# Side-chain swaps at a nanobody interface with Rpo11

The target was DNA-directed RNA polymerase subunit Rpo11 from *Thermoplasma acidophilum*: MQRERTAESSLRVISKEKNSITVEMINYDNTLLRTLVEEILKDDQVDEARYYIKHPVIDNPQIYVRVKSGKPQSAIKRAVRKLSKLYEDLGTQFQKEFQRYESDHMIKAVE

The starting nanobody, numbered sequentially along its chain, was: EVQLLESGGGEVQPGGSLRLSCAASGFTGSIMSSHWYRQAPGKQREWVSTISDSGSTDYASSVKGRFTISRDNAKNTLYLQMSSLRAEDTAVYYCAKVKYDPSRNVYRRYWGQGTLVTVKP

A model of the two together, with the target as the first chain:
């Protein structure tokens, strides 16, 4: 009887070298992987990266990152911080447009 | 071999426009994304813009609203339309493409050699 996967998300370093790291993303949704790797690869210190899922239903996804210099985990952290900021900014823009739209439609309804 | 060649750089007045091109050759297989970077004298190279394989675009805040990234897949060419140019846009502009390398099972970035843009007073 195989042990069931836990529901809680976590990370596990599978391997680490001077300029590269491979991380297993336990119980993460695989739709996250493409966007994260795209953001990682915008960083000009990142030479190469990949995401990998052997079996999307059973296996956890993995991310591999190699950098030119510095720490590969720092490149991942920078990418995550940029994505977090992007979603924060998106939320602010929605709030502004909803307020504008409501104000605009109140004026038109009076006319 | 994979090669990227930028063109279209030159001198322009403040407020002017230029279109940069990046011709790609030797690219086979899937492209994840294409990018523009720039490096001003004495500064670190900075990201400018990205277009993904889906066509989604993204821009650095310093150029948003003034620069437009685009591509022509039939010509294997990436473009950067630059408008409302300022002195601080003076830099060497580099194109880059991220491609899947099946022999190493990774996405890798390939760089062009750069084209100089000078915004003169």
């Amino acid at each position: 009887m195989q042990r069931e996967r836990t529901a809680e998300s976590s990370l596990r370093v599978i391997s680490k070298e001077k300029n590269s790291i491979t991380v297993e993303m336990i119980n993460y949704d695989n739709t996250l992987l493409r966007t994260l790797v795209e953001e990682i690869l915008k960083d000009d210190q990142v030479d190469e990266a990949r995401y990998y899922i052997k079996h999307p239903v059973i296996d956890n996804p993995q991310i591999y990152v190699r950098v030119k210099s510095g720490k590969p985990q720092s490149a991942i952290k920078r990418a995550v911080r940029k994505l977090s900021k992007l979603y924060e900014d998106l939320g602010t823009q929605f709030q502004k447009e909803f307020q504008r739209y409501e104000s605009d439609h109140m004026i038109k309804a009076v006319e | 071999e994979v090669q990227l060649l930028e063109s279209g750089g030159g001198e322009v007045q403040p407020g002017g426009s230029l279109r940069l091109s990046c011709a790609a050759s030797g690219f086979t297989g899937s492209i994840m994304s294409s990018h523009w970077y720039r490096q001003a004298p004495g500064k670190q190279r900075e990201w400018v813009s990205t277009i993904s394989d889906s066509g989604s675009t993204d821009y650095a805040s310093s150029v948003k609203g003034r620069f437009t990234i685009s591509r022509d897949n039939a010509k294997n060419t990436l473009y950067l339309q630059m408008s409302s140019l300022r002195a601080e846009d003076t830099a060497v502009y580099y194109c880059a493409k991220v491609k899947y390398d099946p022999s190493r099972n990774v996405y890798r970035r390939y760089w062009g050699q750069g084209t100089l843009v000078t915004v003169k007073p």

All structures and outcomes were computed, so each verdict rested on a prediction rather than an assay.

## CDR1 and the CDR3 strand

The first mutant combined M32->Y and Y107->F. The binder's M32 had rested on target R34 and E38, and its Y107 on target L41, A49 and Y51, pairing backbones with A49. Here the swaps sharply lowered predicted binding. No reliable pose emerged, and neither swap could be blamed alone.

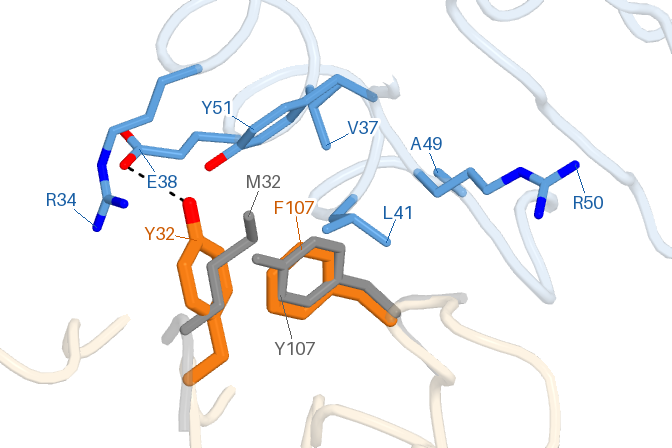
M32->Y and Y107->F near target R34, E38 and L41, with old side chains gray, new ones orange and target residues blue. Here and below, any dashes link polar atoms that lie close in one sampled model; the description keeps to bonds found in a majority of the models.

V106->W and Y107->L altered the same tyrosine and its neighbour, which lay against target E48 and Y64. Modelled binding came out far weaker than for the working design, still the starting sequence. The placement was too uncertain to show why.

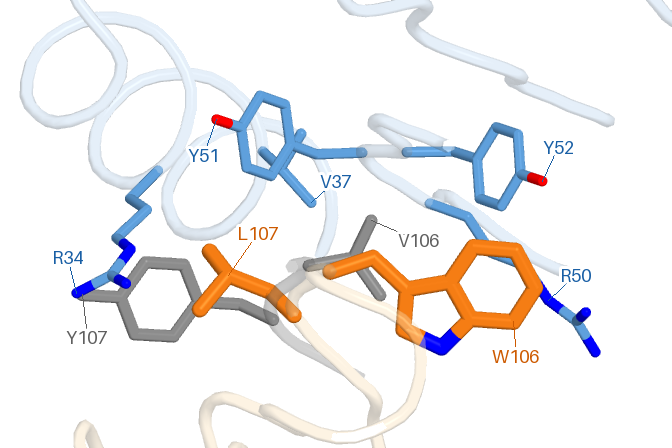
V106->W and Y107->L near target R50 and Y51, with the old binder overlaid on the new pose.

Y107->L was next joined by R104->A and R108->Y. Binder R104 had formed a salt bridge with target E48, while R108 grazed target D47 and E48. The combination severely compromised predicted affinity, leaving no dependable contacts to interpret.

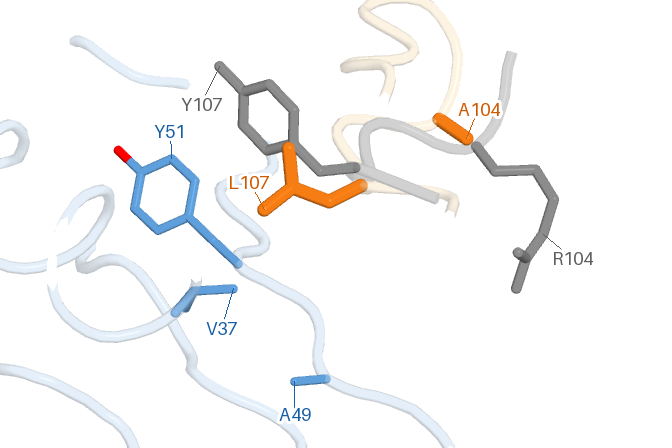
R104->A and Y107->L near target A49 and Y51, with the old binder superimposed.

M32->K and R108->K placed lysines where the binder had met target R34 and E38 and brushed D47 and E48. Their effect was to reduce computed binding slightly. K108 settled against target E48, but K32 found no lasting partner, perhaps because a positive charge was unwelcome beside target R34.

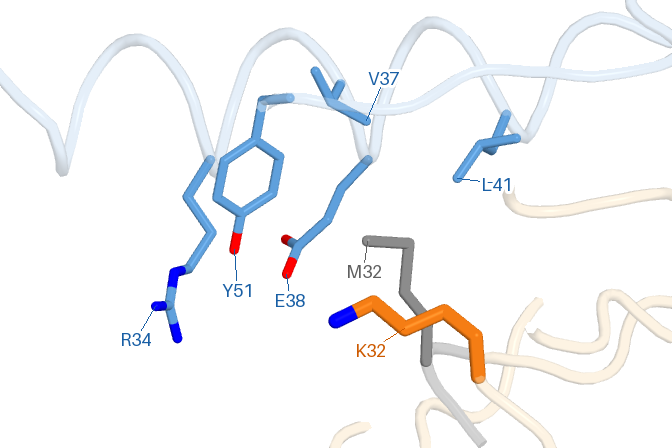
M32->K near target R34, E38 and L41.

D53->E, at a CDR2 residue skimming target R34, accompanied R104->E and Y107->L, at the contacts with target E48 and L41. Predicted affinity went down steeply. Without a credible pose, the three contributions could not be separated.

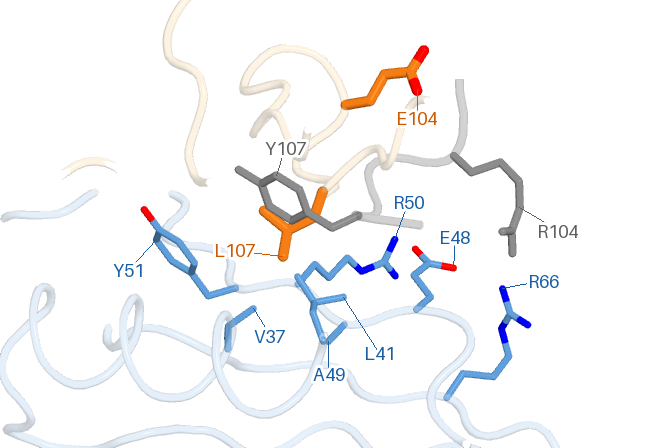
R104->E and Y107->L near target L41, E48 and R66.

Y107->D and R108->E introduced acids where the binder had covered target L41 and approached D47 and E48. Interaction was predicted to be strongly disfavoured. No clear complex formed, plausibly because the new carboxylates repelled that acidic stretch and removed aromatic packing.

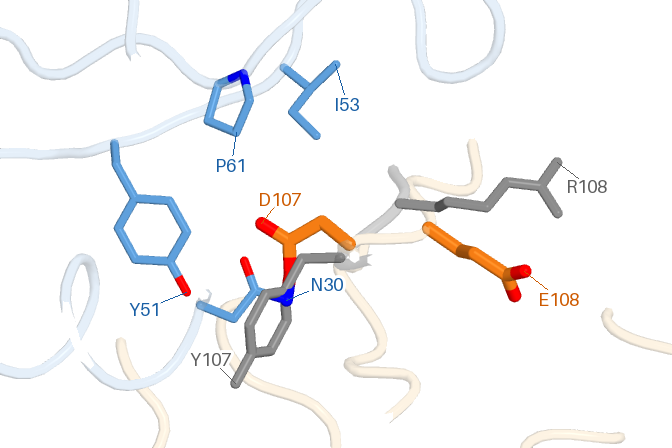
Y107->D and R108->E near target Y51 and I53, with the old binder superimposed.

M32->W and R108->N replaced the methionine on target R34 and E38 and the arginine near target E48. Here the swaps greatly lowered modelled binding, and the pose became uncertain. Together with the first mutant, this hinted that binder position 32 had little room for a ring.

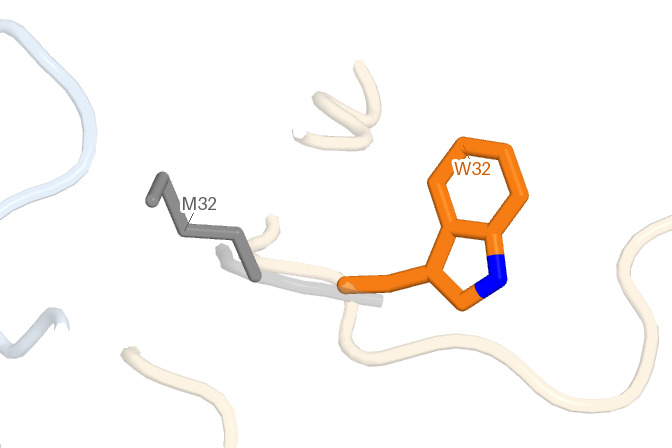
M32->W, with the old binder superimposed and no target residue close enough to draw.

## CDR2 and the contacts around target E48

D53->E was paired with Y107->F, changing the light touch on target R34 and the ring over target L41, A49 and Y51. Predicted binding came out about equal to that of the working design, which was retained. E53 formed a salt bridge with target R34, presumably through its longer reach. F107 kept the backbone bond and the contact with target Y51, suggesting that the hydroxyl was dispensable here.

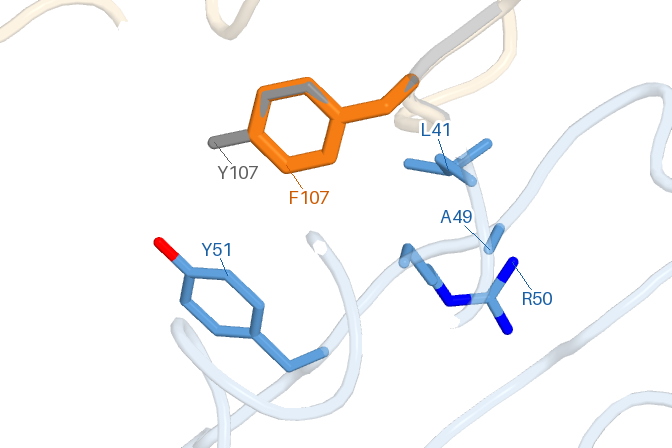
Y107->F near target L41, A49 and Y51.

R104->E with Y107->F reversed the charge facing target E48 and again trimmed the ring on target L41. The pair badly compromised computed affinity and gave no trustworthy pose. Repulsion from E48 was a possible contributor, but this mutant did not isolate it.

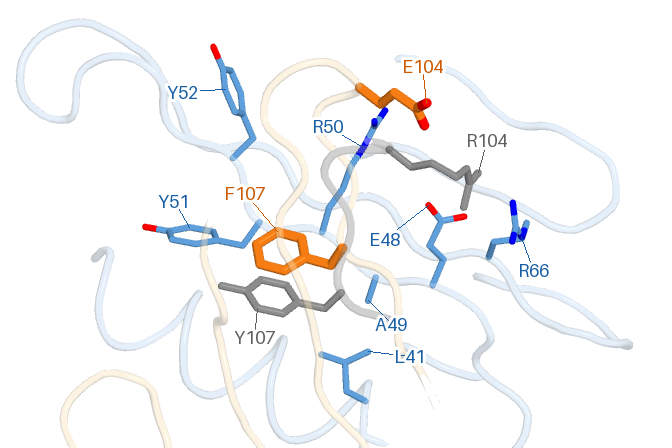
R104->E and Y107->F near target E48, Y51 and R66.

D53->E, R104->A and Y107->F together altered the contacts with target R34, E48 and L41. They reduced predicted binding. E53 again bridged to target R34 and F107 preserved the tyrosine's contacts, but A104 only grazed target R50. Since the other two swaps had been neutral together, alanine appeared responsible in this background, perhaps because it was so short.

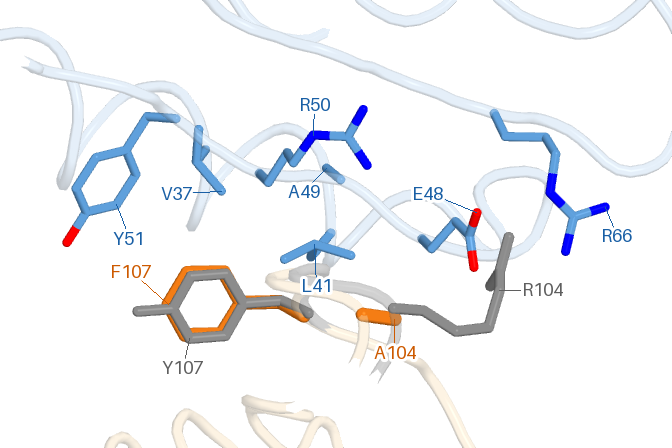
R104->A and Y107->F near target L41, E48 and R50.

## CDR3 along the target backbone

R104->K and R109->I replaced the partner of target E48 and an arginine hydrogen-bonded to the backbone of target L41, D43, V46 and D47. Modelled affinity went down markedly, with no reliable pose. The likely cost was at position 109, since an isoleucine side chain cannot donate hydrogen bonds, although the swaps were not separated.

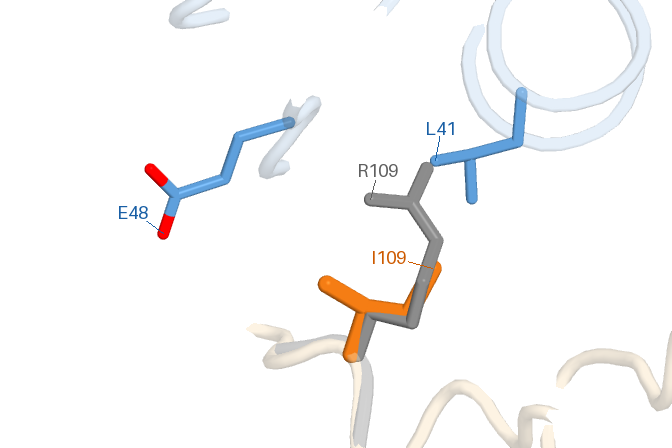
R109->I near target L41 and E48, with the old binder superimposed.

Y107->P and R109->P changed the residues whose main chains paired with target A49 and D47. The computed interaction was heavily disfavoured, and the complex was poorly defined. Proline lacks an amide hydrogen and restricts the backbone, so it probably disrupted this pairing.

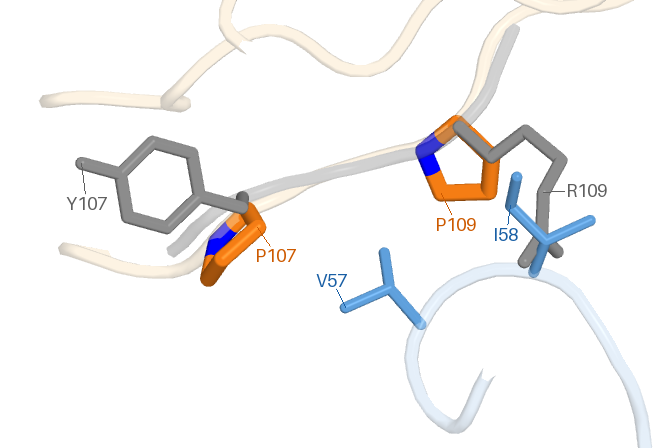
Y107->P and R109->P near target V57 and I58, with the old binder superimposed.

D53->E and R104->E revisited the positions facing target R34 and E48. Here the swaps kept predicted binding steady and were not adopted. E53 bridged to R34, possibly offsetting the like charges of binder E104 and target E48. The earlier mutant that also carried Y107->L had fared far worse, which implicated that leucine.

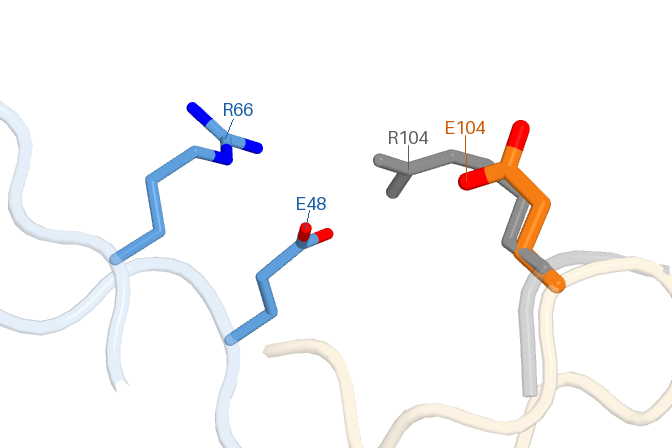
R104->E near target E48 and R66.

M32->L and R109->K exchanged the methionine on target R34 and E38 and the arginine bonded to the target backbone between L41 and D47. Modelled binding came out stronger, and this mutant became the working design. K109 preserved the hydrogen bonds, L32 touched the helix only lightly, and binder R45 replaced W111 against target D44. These contacts did not clearly explain the gain.

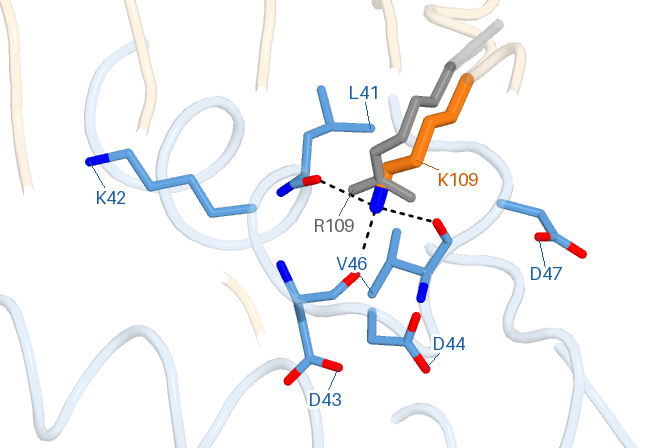
R109->K near target L41, D43, V46 and D47.

N105->Q, V106->L and Y107->W enlarged three consecutive residues. The first had brushed target R50, the second lay on target E48, R50 and Y64, and the third met target L41 and A49. The swaps slightly boosted predicted affinity and were carried forward. Their partners were unchanged, so the larger side chains may simply have filled the same surface better.

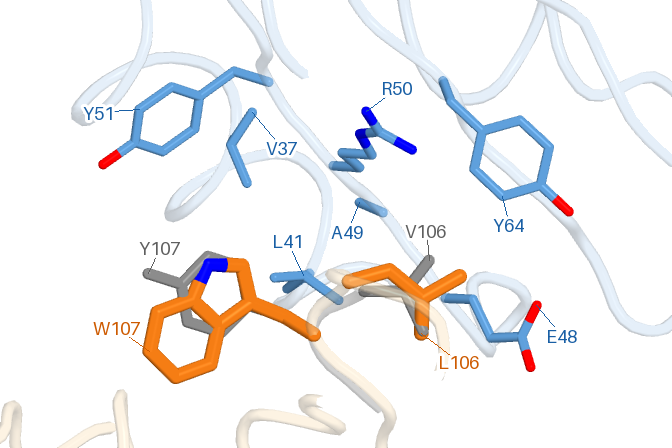
V106->L and Y107->W near target L41, R50 and Y64.

## Contacts near target K42 and the CDR3 loop

T50->E, W107->V and K109->Y altered the binder's contact with target K42, its ring on target L41 and its bonds to the adjoining loop. Computed affinity fell sharply, and no convincing pose remained. Losing both the ring and the lysine's hydrogen bonds was a plausible cause.

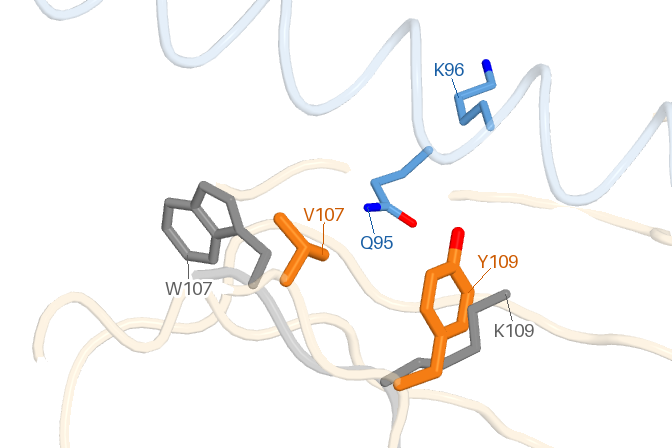
W107->V and K109->Y near target Q95 and K96, with the old binder superimposed.

L106->K and R108->Y replaced two residues lying against target E48, the leucine also meeting target R50 and Y64. Interaction was predicted to be strongly disfavoured. The pose was unreliable, though a lysine might have fitted poorly beside the positive R50.

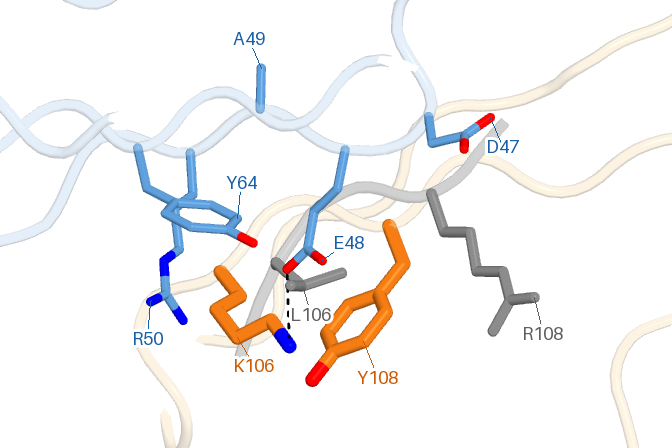
L106->K and R108->Y near target E48, R50 and Y64.

T50->W and R104->Y put aromatics at the contacts with target K42 and E48. Here the swaps greatly lowered expected binding. W50 reached target E38 and K42, but binder L32 and W47 lost their respective contacts with those residues, and Y104 merely skimmed target R50. The salt bridge from binder R45 to target D44 also disappeared. The tryptophan may have crowded its neighbours.

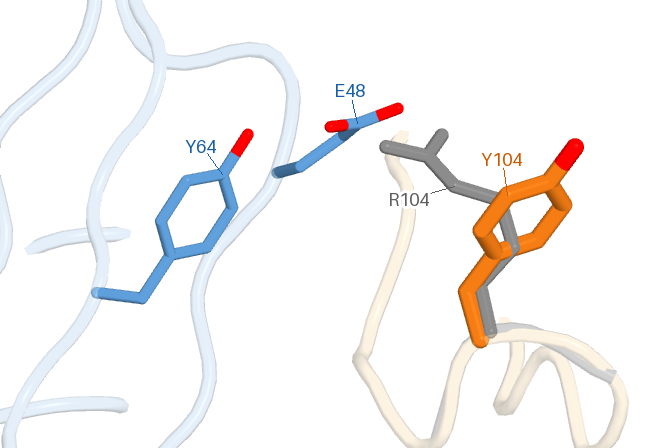
R104->Y near target E48 and Y64.

Y100->W and P102->S changed two CDR3 residues with no persistent target contact. Predicted binding came out slightly stronger than for the working design, and both swaps were kept. Neither new residue engaged the target, but binder Q105 gained a backbone hydrogen bond to target R50, suggesting an indirect effect on loop shape.

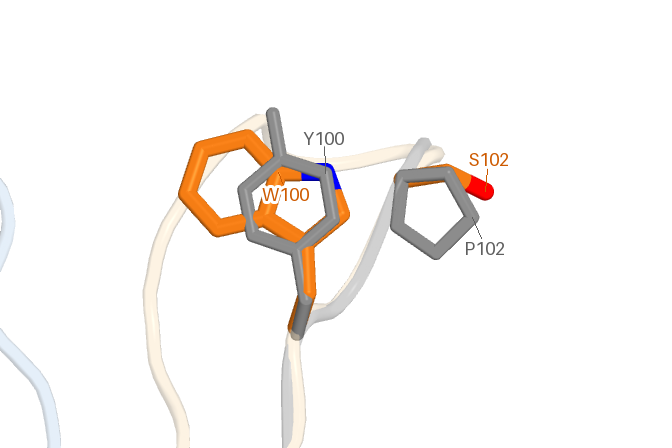
Y100->W and P102->S, with no target residue close enough to draw.

## The interface as a whole

The best design carried M32->L, Y100->W, P102->S, N105->Q, V106->L, Y107->W and R109->K, and had a confidently modelled interface. It was predicted to bind far better than the start, and its sequence was: EVQLLESGGGEVQPGGSLRLSCAASGFTGSILSSHWYRQAPGKQREWVSTISDSGSTDYASSVKGRFTISRDNAKNTLYLQMSSLRAEDTAVYYCAKVKWDSSRQLWRKYWGQGTLVTVKP

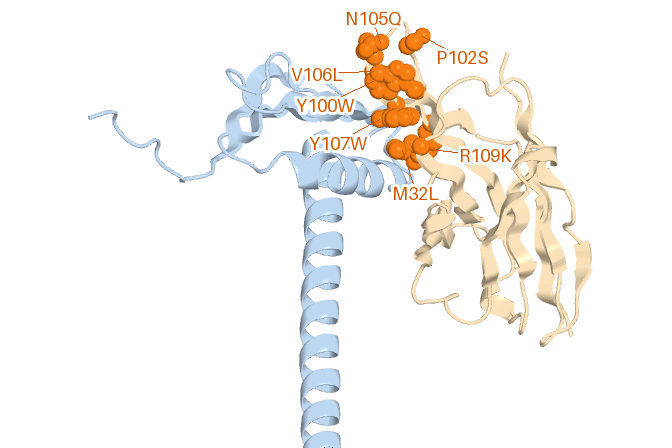
The final complex, with the target pale blue, the binder pale orange and the changed side chains as orange spheres.

The predictions favoured a CDR3 that paired its backbone with target A49 and D47 through binder positions 107 and 109. They preferred an aromatic ring at 107, over target L41, and lysine or arginine at 109, donating hydrogen bonds to the target backbone. Moderately sized nonpolar residues suited binder position 106, against target Y64, and position 32, against the helix. Around this core, binder Y37, W47, T50 and D58 surrounded target K42, while binder R45, D53 and R104 formed salt bridges with target D44, R34 and E48, respectively. The last of these could be given up in one mutant carrying D53->E.

The predictions disfavoured mutants with a nonaromatic residue at binder position 107, an uncharged one at 109, prolines in the paired strand, or large rings at 32 or 50. Because swaps were always made in groups, most of these preferences remained inferences from combinations.